Q: The target is an SgcJ/EcaC family oxidoreductase from Euryhalocaulis: MTHRFFAAASVAALIAGPAVASDWDLNERFEAGMEAEDAAALAALFEEDAISYGPDGQTARGRAEIQASWQGFFDAFDNITLELAPDGSHGDDQTHAEWGIYTLTMTPAAGGEEITSMGRYTDYSVKSEDGWRYKFDHASPMAE

The starting antibody Fv is: VH: EVQLQQSGTVLARPGASVKMSCEASGYLSFYVVIHWVKQRPGQGLEWIGAINLNSGDTSYIQKFKGKAKLTAVTSTTSVYMELSSLTNEDSAVYYCTLEMLMSPKAYWGQGTLVTVSA VL: EIVLTQSPVTLSVTPGDSVSLSCRASRDVLILLHWFQQTSHESPRLLIKYAMVLLSGIPSRFSGSGSGTDFTLSINSVETEDFGMYFCQQSKEYAYTFGGGTKLEIK

This is the structural model for those sequences.
Amino acid sequence: MTHRFFAAASVAALIAGPAVASDWDLNERFEAGMEAEDAAALAALFEEDAISYGPDGQTARGRAEIQASWQGFFDAFDNITLELAPDGSHGDDQTHAEWGIYTLTMTPAAGGEEITSMGRYTDYSVKSEDGWRYKFDHASPMAE
Amino acid sequence: EVQLQQSGTVLARPGASVKMSCEASGYLSFYVVIHWVKQRPGQGLEWIGAINLNSGDTSYIQKFKGKAKLTAVTSTTSVYMELSSLTNEDSAVYYCTLEMLMSPKAYWGQGTLVTVSA
Amino acid sequence: EIVLTQSPVTLSVTPGDSVSLSCRASRDVLILLHWFQQTSHESPRLLIKYAMVLLSGIPSRFSGSGSGTDFTLSINSVETEDFGMYFCQQSKEYAYTFGGGTKLEIK
């Protein structure tokens, strides 16, 4: 968590540089939704017209497709865990871009051994009265 | 680009065996399964079986157990299907398709035509 | 093995009509139901995955709905290139069975 809430207003104002908003929380909420296997909670993190560019070159357009894509994933795999390790971010108190490495672990429901997939992610989010939401995200597996 | 390249047309006699190939390329995924589908002229699609390229595990529909055998070459993305004891009912186009993490059969090979005749 | 029953077997329409194709599963397949189109002499093309997610490049006149055992593929204002065969397939459990197909043909 790279953000401070409320009490750091004077320091943040003095710095005035490219700051990460102190209340940005999408990584934690995304990880929690993935581990809870809660597709509706994950989809709610996206703008109504957001675009998710998933691994394997698949695209989901809009919140309904994003939800169905995650639901399909949760139906097809068990024991899902996600870790996001940010390499960097840029934004202000209205916008946030982040990029980094993801590690995703899962087991096919049809049978087989546990799979670990590592790759790179980039996302862009905006803040509204209702909090932060992604406008888009993008994930690509790393070549080994 | 993901591509599935299948081997060419096979002409065979009843009772023989045929081995056809499917080579997948252009994907980055730690979860890759190759599925095989049969289609006789003017008929629907029939799932035969699948091979998981990560584990080597295979699965077949009951009708094709003992009839089809799927194998893969570990160092490449080539998958083979052997059909044994061929009859006229085996004359069909055979497709391979690729499943990835969130990509259920989005990519198909061009098909291999097998013709069984006396 | 899960049986998928598609209806109707044949659907004759005029370009511009809107249509719905049905796929019913013998057991619950959650949303692991996918729709394919096959127009003459070509490999099948995936139109919709996970009951309702439209693949890139598929026209927005196509849509899917349903979960569990009852699924629908809808085409709003059929175009001439839409005529052909439509298949559903489940991926809930092996064997990943297909439905028998619906032929969409010009009236």

A: All structures here are computed, so every effect on binding is a prediction, not a measurement.

Q: Number each chain sequentially, with H: for heavy, L: for light and no prefix for the target. H:M102 packs against W70 and F73, and L:I31 against A68, Q71 and G72. Do H:M102F and L:I31V weaken binding relative to the start, our reference?

A: No, predicted binding looks unaffected, so the reference stays. The pose shifts: H:F102 meets P55, D56 and P141, while L:V31 meets Q71 and makes a backbone hydrogen bond with D75. New contacts, including an L:K49 salt bridge to D56, may offset lost heavy-chain packing.

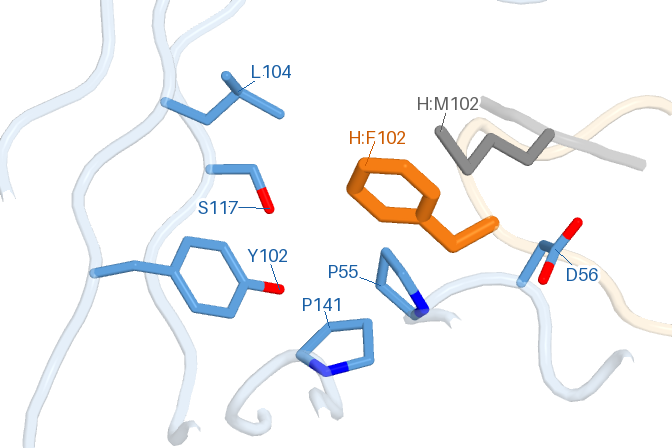
H:M102F near P55, D56 and P141, with the old binder overlaid on the new pose (old side chain gray, new orange, target blue). Throughout, dashed lines are the polar contacts of just the one model drawn; the text follows the consensus of the predictions, so the two can differ.

Q: H:L101 packs against F73, F77 and M106 and makes a backbone hydrogen bond with D56; L:Y50 rests on G72. What is your verdict on H:L101G with L:Y50W?

A: Unfavourable; predicted binding drops sharply, and no reliable pose emerges. Glycine probably leaves the hydrophobic patch uncovered, and tryptophan may crowd G72.

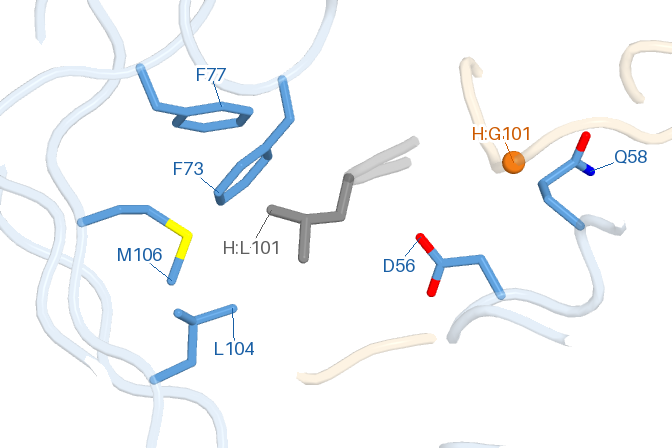
H:L101G overlaid on the earlier pose, near F73, F77 and M106.

Q: H:S29 grazes D56, L:S56 grazes T59, and L:Y50 covers G72. With H:S29N, L:Y50L and L:S56M, is binding tighter or looser?

A: Far looser in the prediction, with no dependable pose. Glycine's lack of a side chain exposes the helix at G72, which may suit a flat ring better than leucine, though any of the three mutations could be responsible.

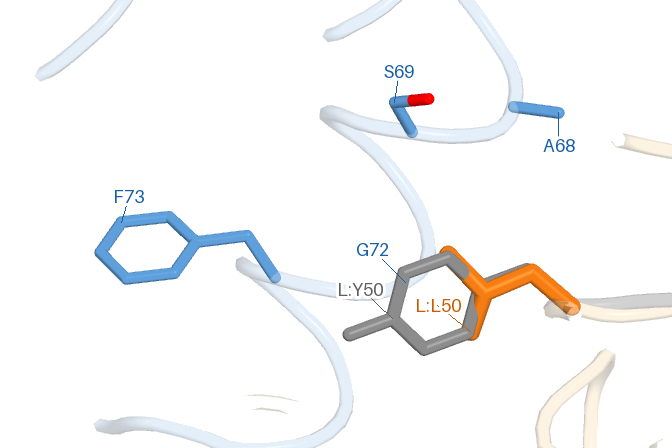
L:Y50L overlaid on the earlier pose, near A68, G72 and F73.

Q: H:M102 touches W70 and F73, and L:M52 touches A64, E65 and A68. What are H:M102F and L:M52S likely to do?

A: Likely nothing to predicted binding. H:F102 keeps both aromatic partners and adds P55, D56 and Q58, while L:S52 only brushes A68. H:L101 also loses F73, so gains and losses may cancel.

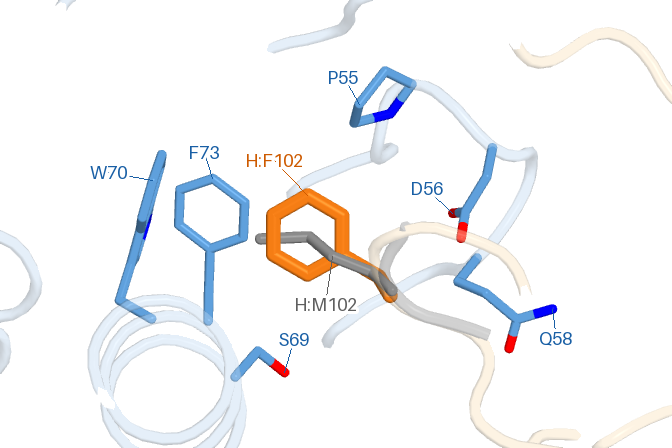
H:M102F beside D56, W70 and F73.

Q: L:L32 lies against G72, D75 and A76, L:L55 grazes Q58, and L:Y94 packs against A110. How would you describe the impact of L:L32I, L:L55P and L:Y94K?

A: Negative, most likely, for modelled binding. L:I32 keeps D75 and A76, L:P55 makes no lasting contact, and L:K94 only skims A110 and G111. H:L28 and H:M100 also lose packing, so the cost may be spread across the interface.

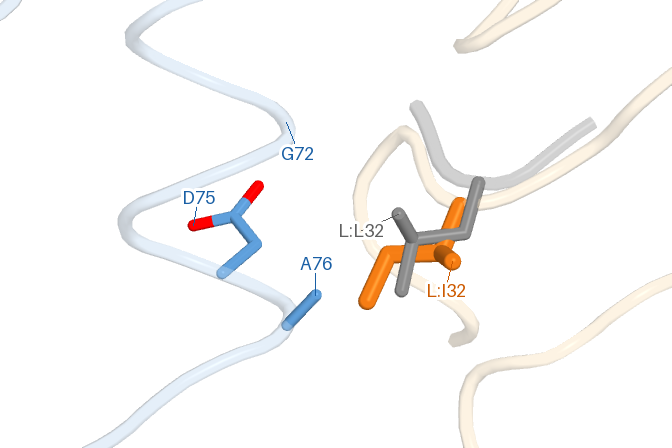
L:L32I beside G72, D75 and A76.

Q: H:Y31 contacts F77, P108 and I115, H:L101 sits on the hydrophobic patch, and L:L54 brushes T59 and E65. Do H:Y31L, H:L101E and L:L54V weaken binding?

A: Yes, predicted binding falls steeply, and the pose becomes uncertain. Burying glutamate against phenylalanines, near acidic D56, is plausibly costly, though losing the tyrosine may also matter.

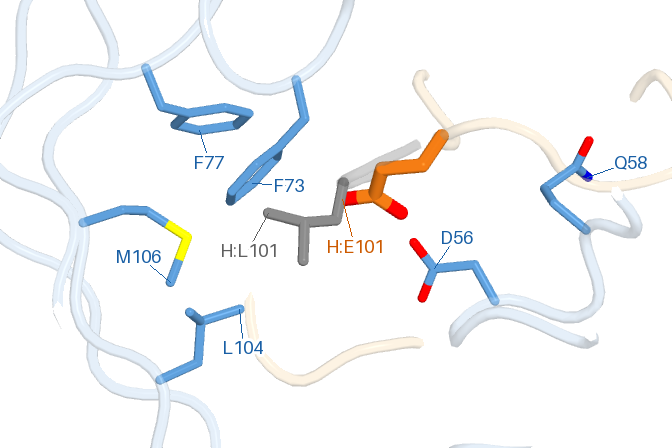
H:L101E overlaid on the earlier pose, near D56, F73 and F77.

Q: L:L30 touches D75, L:K49 hydrogen-bonds to Q58, and L:M52 contacts A64, E65 and A68. What verdict would you give L:L30K, L:K49R and L:M52S?

A: Favourable; predicted binding goes up, and this becomes the reference. L:K30 packs against D75 and L:R49 against Q58, L:S52 grazes A68, and L:I31 gains a backbone hydrogen bond with D75. Lysine may suit the acidic surroundings, but no salt bridge appears and no mutation is isolated.

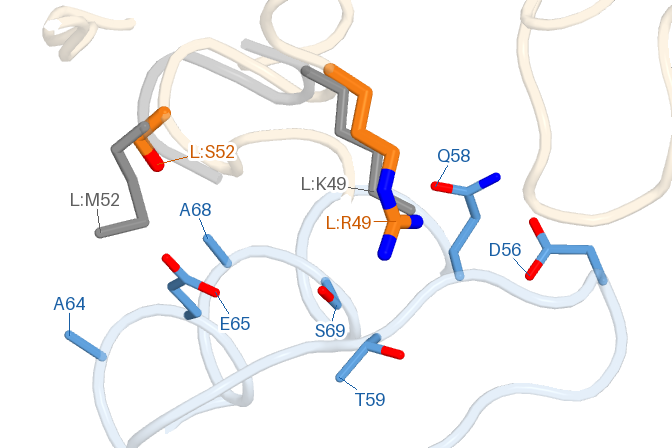
L:K49R and L:M52S near Q58, E65 and A68.

Q: H:L101 contacts F73, F77 and M106, H:S103 now touches D56, and L:L32 meets G72, D75 and A76. Do H:L101I, H:S103H and L:L32N tighten or loosen binding?

A: They loosen it greatly in the model. The pose shifts, H:I101 loses M106, H:H103 contacts D56 and Q58, and L:N32 trades its packing for a hydrogen bond to D75. L:K30 and L:I31 lose their hold on D75. The new polar contacts, including an L:R49 salt bridge to E65, apparently cannot compensate.

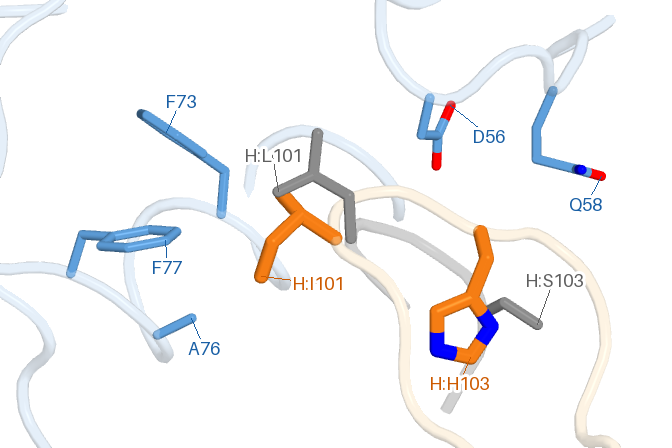
H:L101I and H:S103H near D56, F73 and F77, with the old binder overlaid on the new pose.

Q: L:R49 leans on Q58, and L:E93 grazes A110. What are L:R49S and L:E93S likely to do?

A: Likely diminish predicted binding. L:S93 still grazes A110, but L:S49 has no stable contact and L:V53 loses A68. Serine is probably too short to reach Q58 as lysine and arginine do.

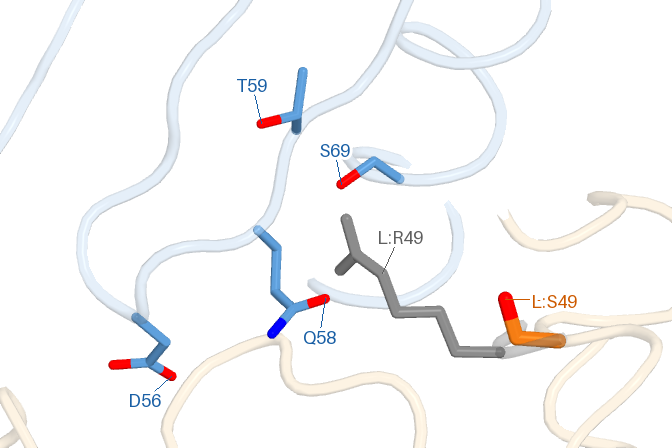
L:R49S near D56 and Q58.

Q: L:K30 packs against D75, and L:L55 brushes Q58. What is the impact of L:K30Y with L:L55V?

A: Strongly negative for predicted binding, most likely, with no trustworthy pose. Uncharged leucine holds a pose at L:30, so lost charge seems an incomplete explanation. The bulky ring may fit poorly, or valine may disturb its loop.

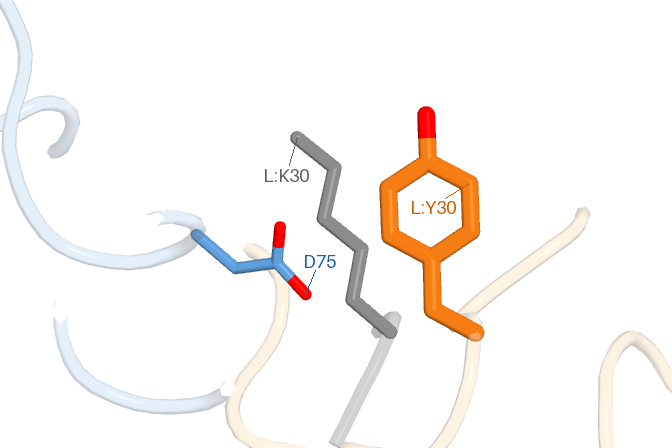
L:K30Y beside D75.

Q: L:I31 contacts A68, Q71 and G72 and has its backbone bond with D75; L:K92 skims A110. Do L:I31M and L:K92Y weaken binding?

A: Yes, markedly, according to the prediction. L:M31 keeps only Q71 and the D75 bond, and L:Y92 makes no steady contact. Valine at L:31 gives up the same partners in a neutral variant, so the contacts do not explain this drop.

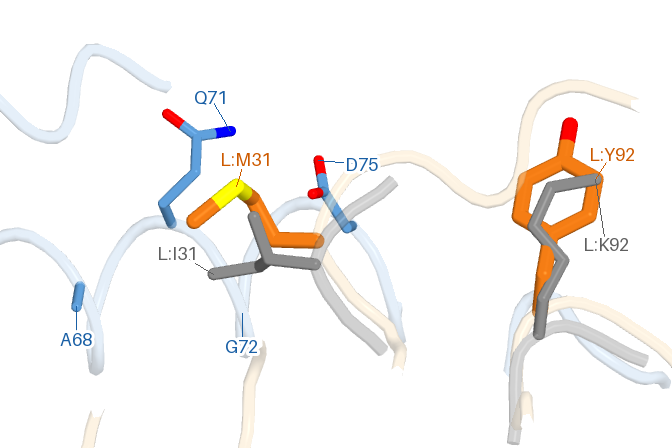
L:I31M and L:K92Y, with A68, Q71, G72 and D75 shown.

Q: H:L28 packs against A143, and L:Y50 against G72. What is your verdict on H:L28F with L:Y50R?

A: Unfavourable; predicted binding goes far down, and no pose is convincing. Flexible, charged arginine may cover G72 poorly. Tyrosine seems preferred there, although every replacement comes with other mutations.

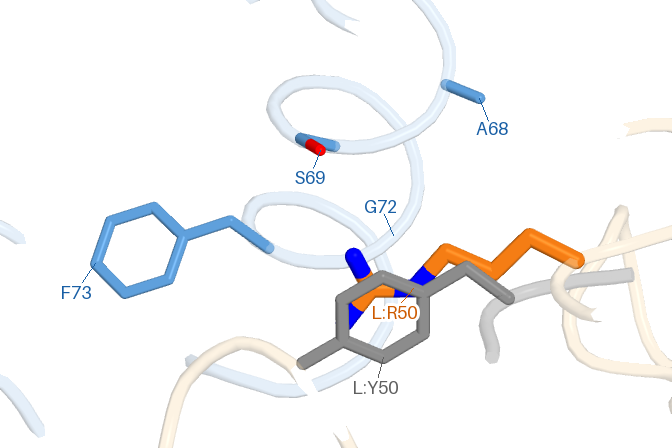
L:Y50R near A68, G72 and F73.

Q: H:L101 touches F73, F77 and M106, and L:I31 touches A68, Q71, G72 and D75. With H:L101V and L:I31V, is binding tighter or looser?

A: Tighter than the reference in the model, so both carry forward. H:V101 keeps all three partners and regains the backbone hydrogen bond with D56. L:V31 packs against Q71 and D75, keeping its backbone bond. Compact hydrophobic side chains may let the loops seat better, though the credit cannot be divided.

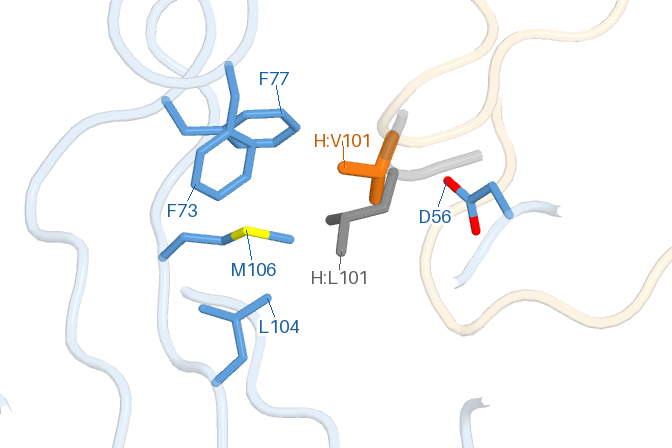
H:L101V beside D56, F73, F77 and M106.

Q: H:P104 has no lasting target contact, and L:L54 only grazes E65. What are H:P104G and L:L54H likely to do?

A: Likely enhance predicted binding, making this the reference. Neither position changes its contacts, but H:Y31 gains a hydrogen bond to the T116 backbone, and H:M102 gains M106 and S117 as H:F30 leaves them and I115. Glycine may free the heavy chain's third binding loop to resettle.

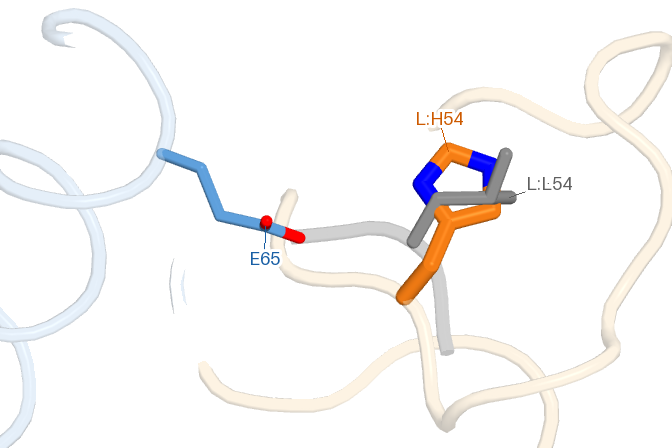
L:L54H near E65.

Q: H:F30 now packs against P141, M142 and A143. H:Y31 contacts I115, T116 and S117, and L:Y50 covers G72. How would you describe the impact of H:F30K, H:Y31G and L:Y50L?

A: Very negative for modelled binding, most likely. H:K30 touches only E144, H:G31 loses steady contact, and L:L50 still meets G72. H:S29 and H:M102 lose their hydrogen bonds with D56. Removing three rings probably sacrifices more packing than new contacts, such as an L:R49 salt bridge to D56, can repay.

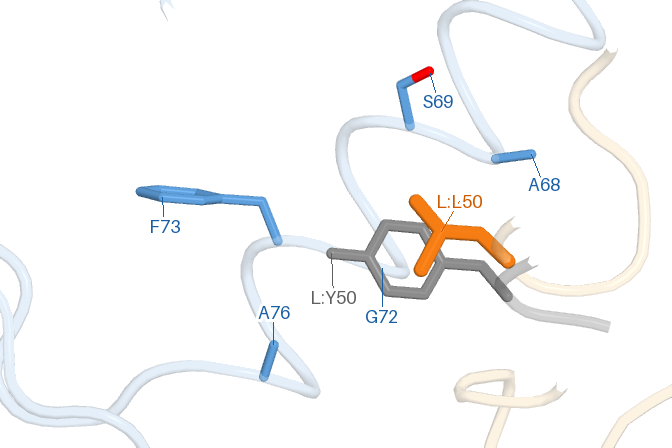
L:Y50L near A68, G72 and F73.

Q: L:H54 brushes E65, and L:L55 has no stable contact. Do L:H54L and L:L55H weaken binding?

A: No, predicted binding looks unaffected, and the reference stays. L:L54 still brushes E65, and L:H55 makes no lasting contact. Histidine at L:54 seems dispensable, which hints that H:P104G drives the earlier gain.

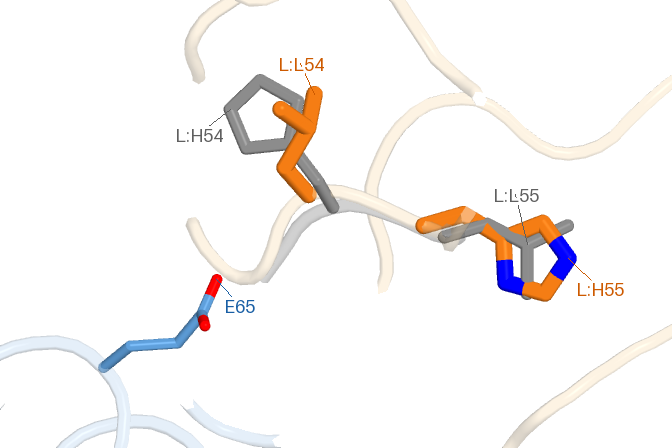
L:H54L and L:L55H, with E65 shown.

Q: Which design is best overall?

A: The one carrying H:L101V, H:P104G, L:L30K, L:I31V, L:K49R, L:M52S and L:L54H. It has a confidently modelled interface and far better predicted binding than the start: VH: EVQLQQSGTVLARPGASVKMSCEASGYLSFYVVIHWVKQRPGQGLEWIGAINLNSGDTSYIQKFKGKAKLTAVTSTTSVYMELSSLTNEDSAVYYCTLEMVMSGKAYWGQGTLVTVSA VL: EIVLTQSPVTLSVTPGDSVSLSCRASRDVKVLLHWFQQTSHESPRLLIRYASVHLSGIPSRFSGSGSGTDFTLSINSVETEDFGMYFCQQSKEYAYTFGGGTKLEIK

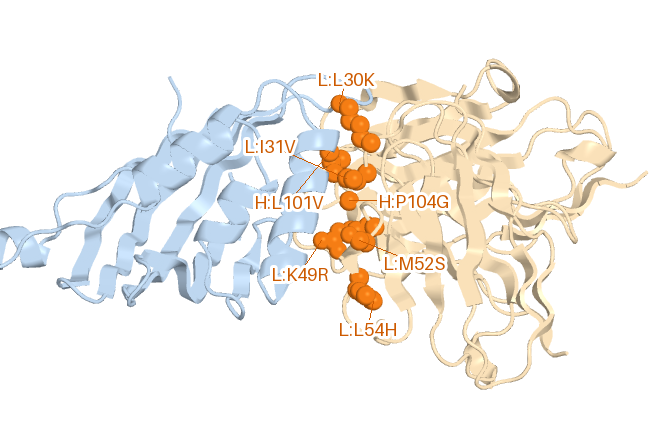
The final complex, with the target pale blue, the binder pale orange and changed side chains as orange spheres.

Q: What does this target want from a binder?

A: On the heavy chain, the predictions favour aromatic rings at H:30 and H:31, against P141 to A143 and I115 to S117. They favour compact, hydrophobic valine at H:101 against F77, methionine at H:102 against P55, M106 and S117, and probably flexible glycine at H:104. H:S29 and the H:M102 backbone supply hydrogen bonds to D56.

On the light chain, they favour tyrosine at L:50 over G72 and a long basic residue at L:49. Lysine at L:30, valine at L:31 and leucine at L:32 gather around D75, while L:V53 meets E65 and A68.

They argue against glycine or glutamate at H:101, replacing L:Y50, stripping the heavy-chain rings, and trading packing for isolated polar contacts. Because the mutations come in groups, each single-position preference remains an inference.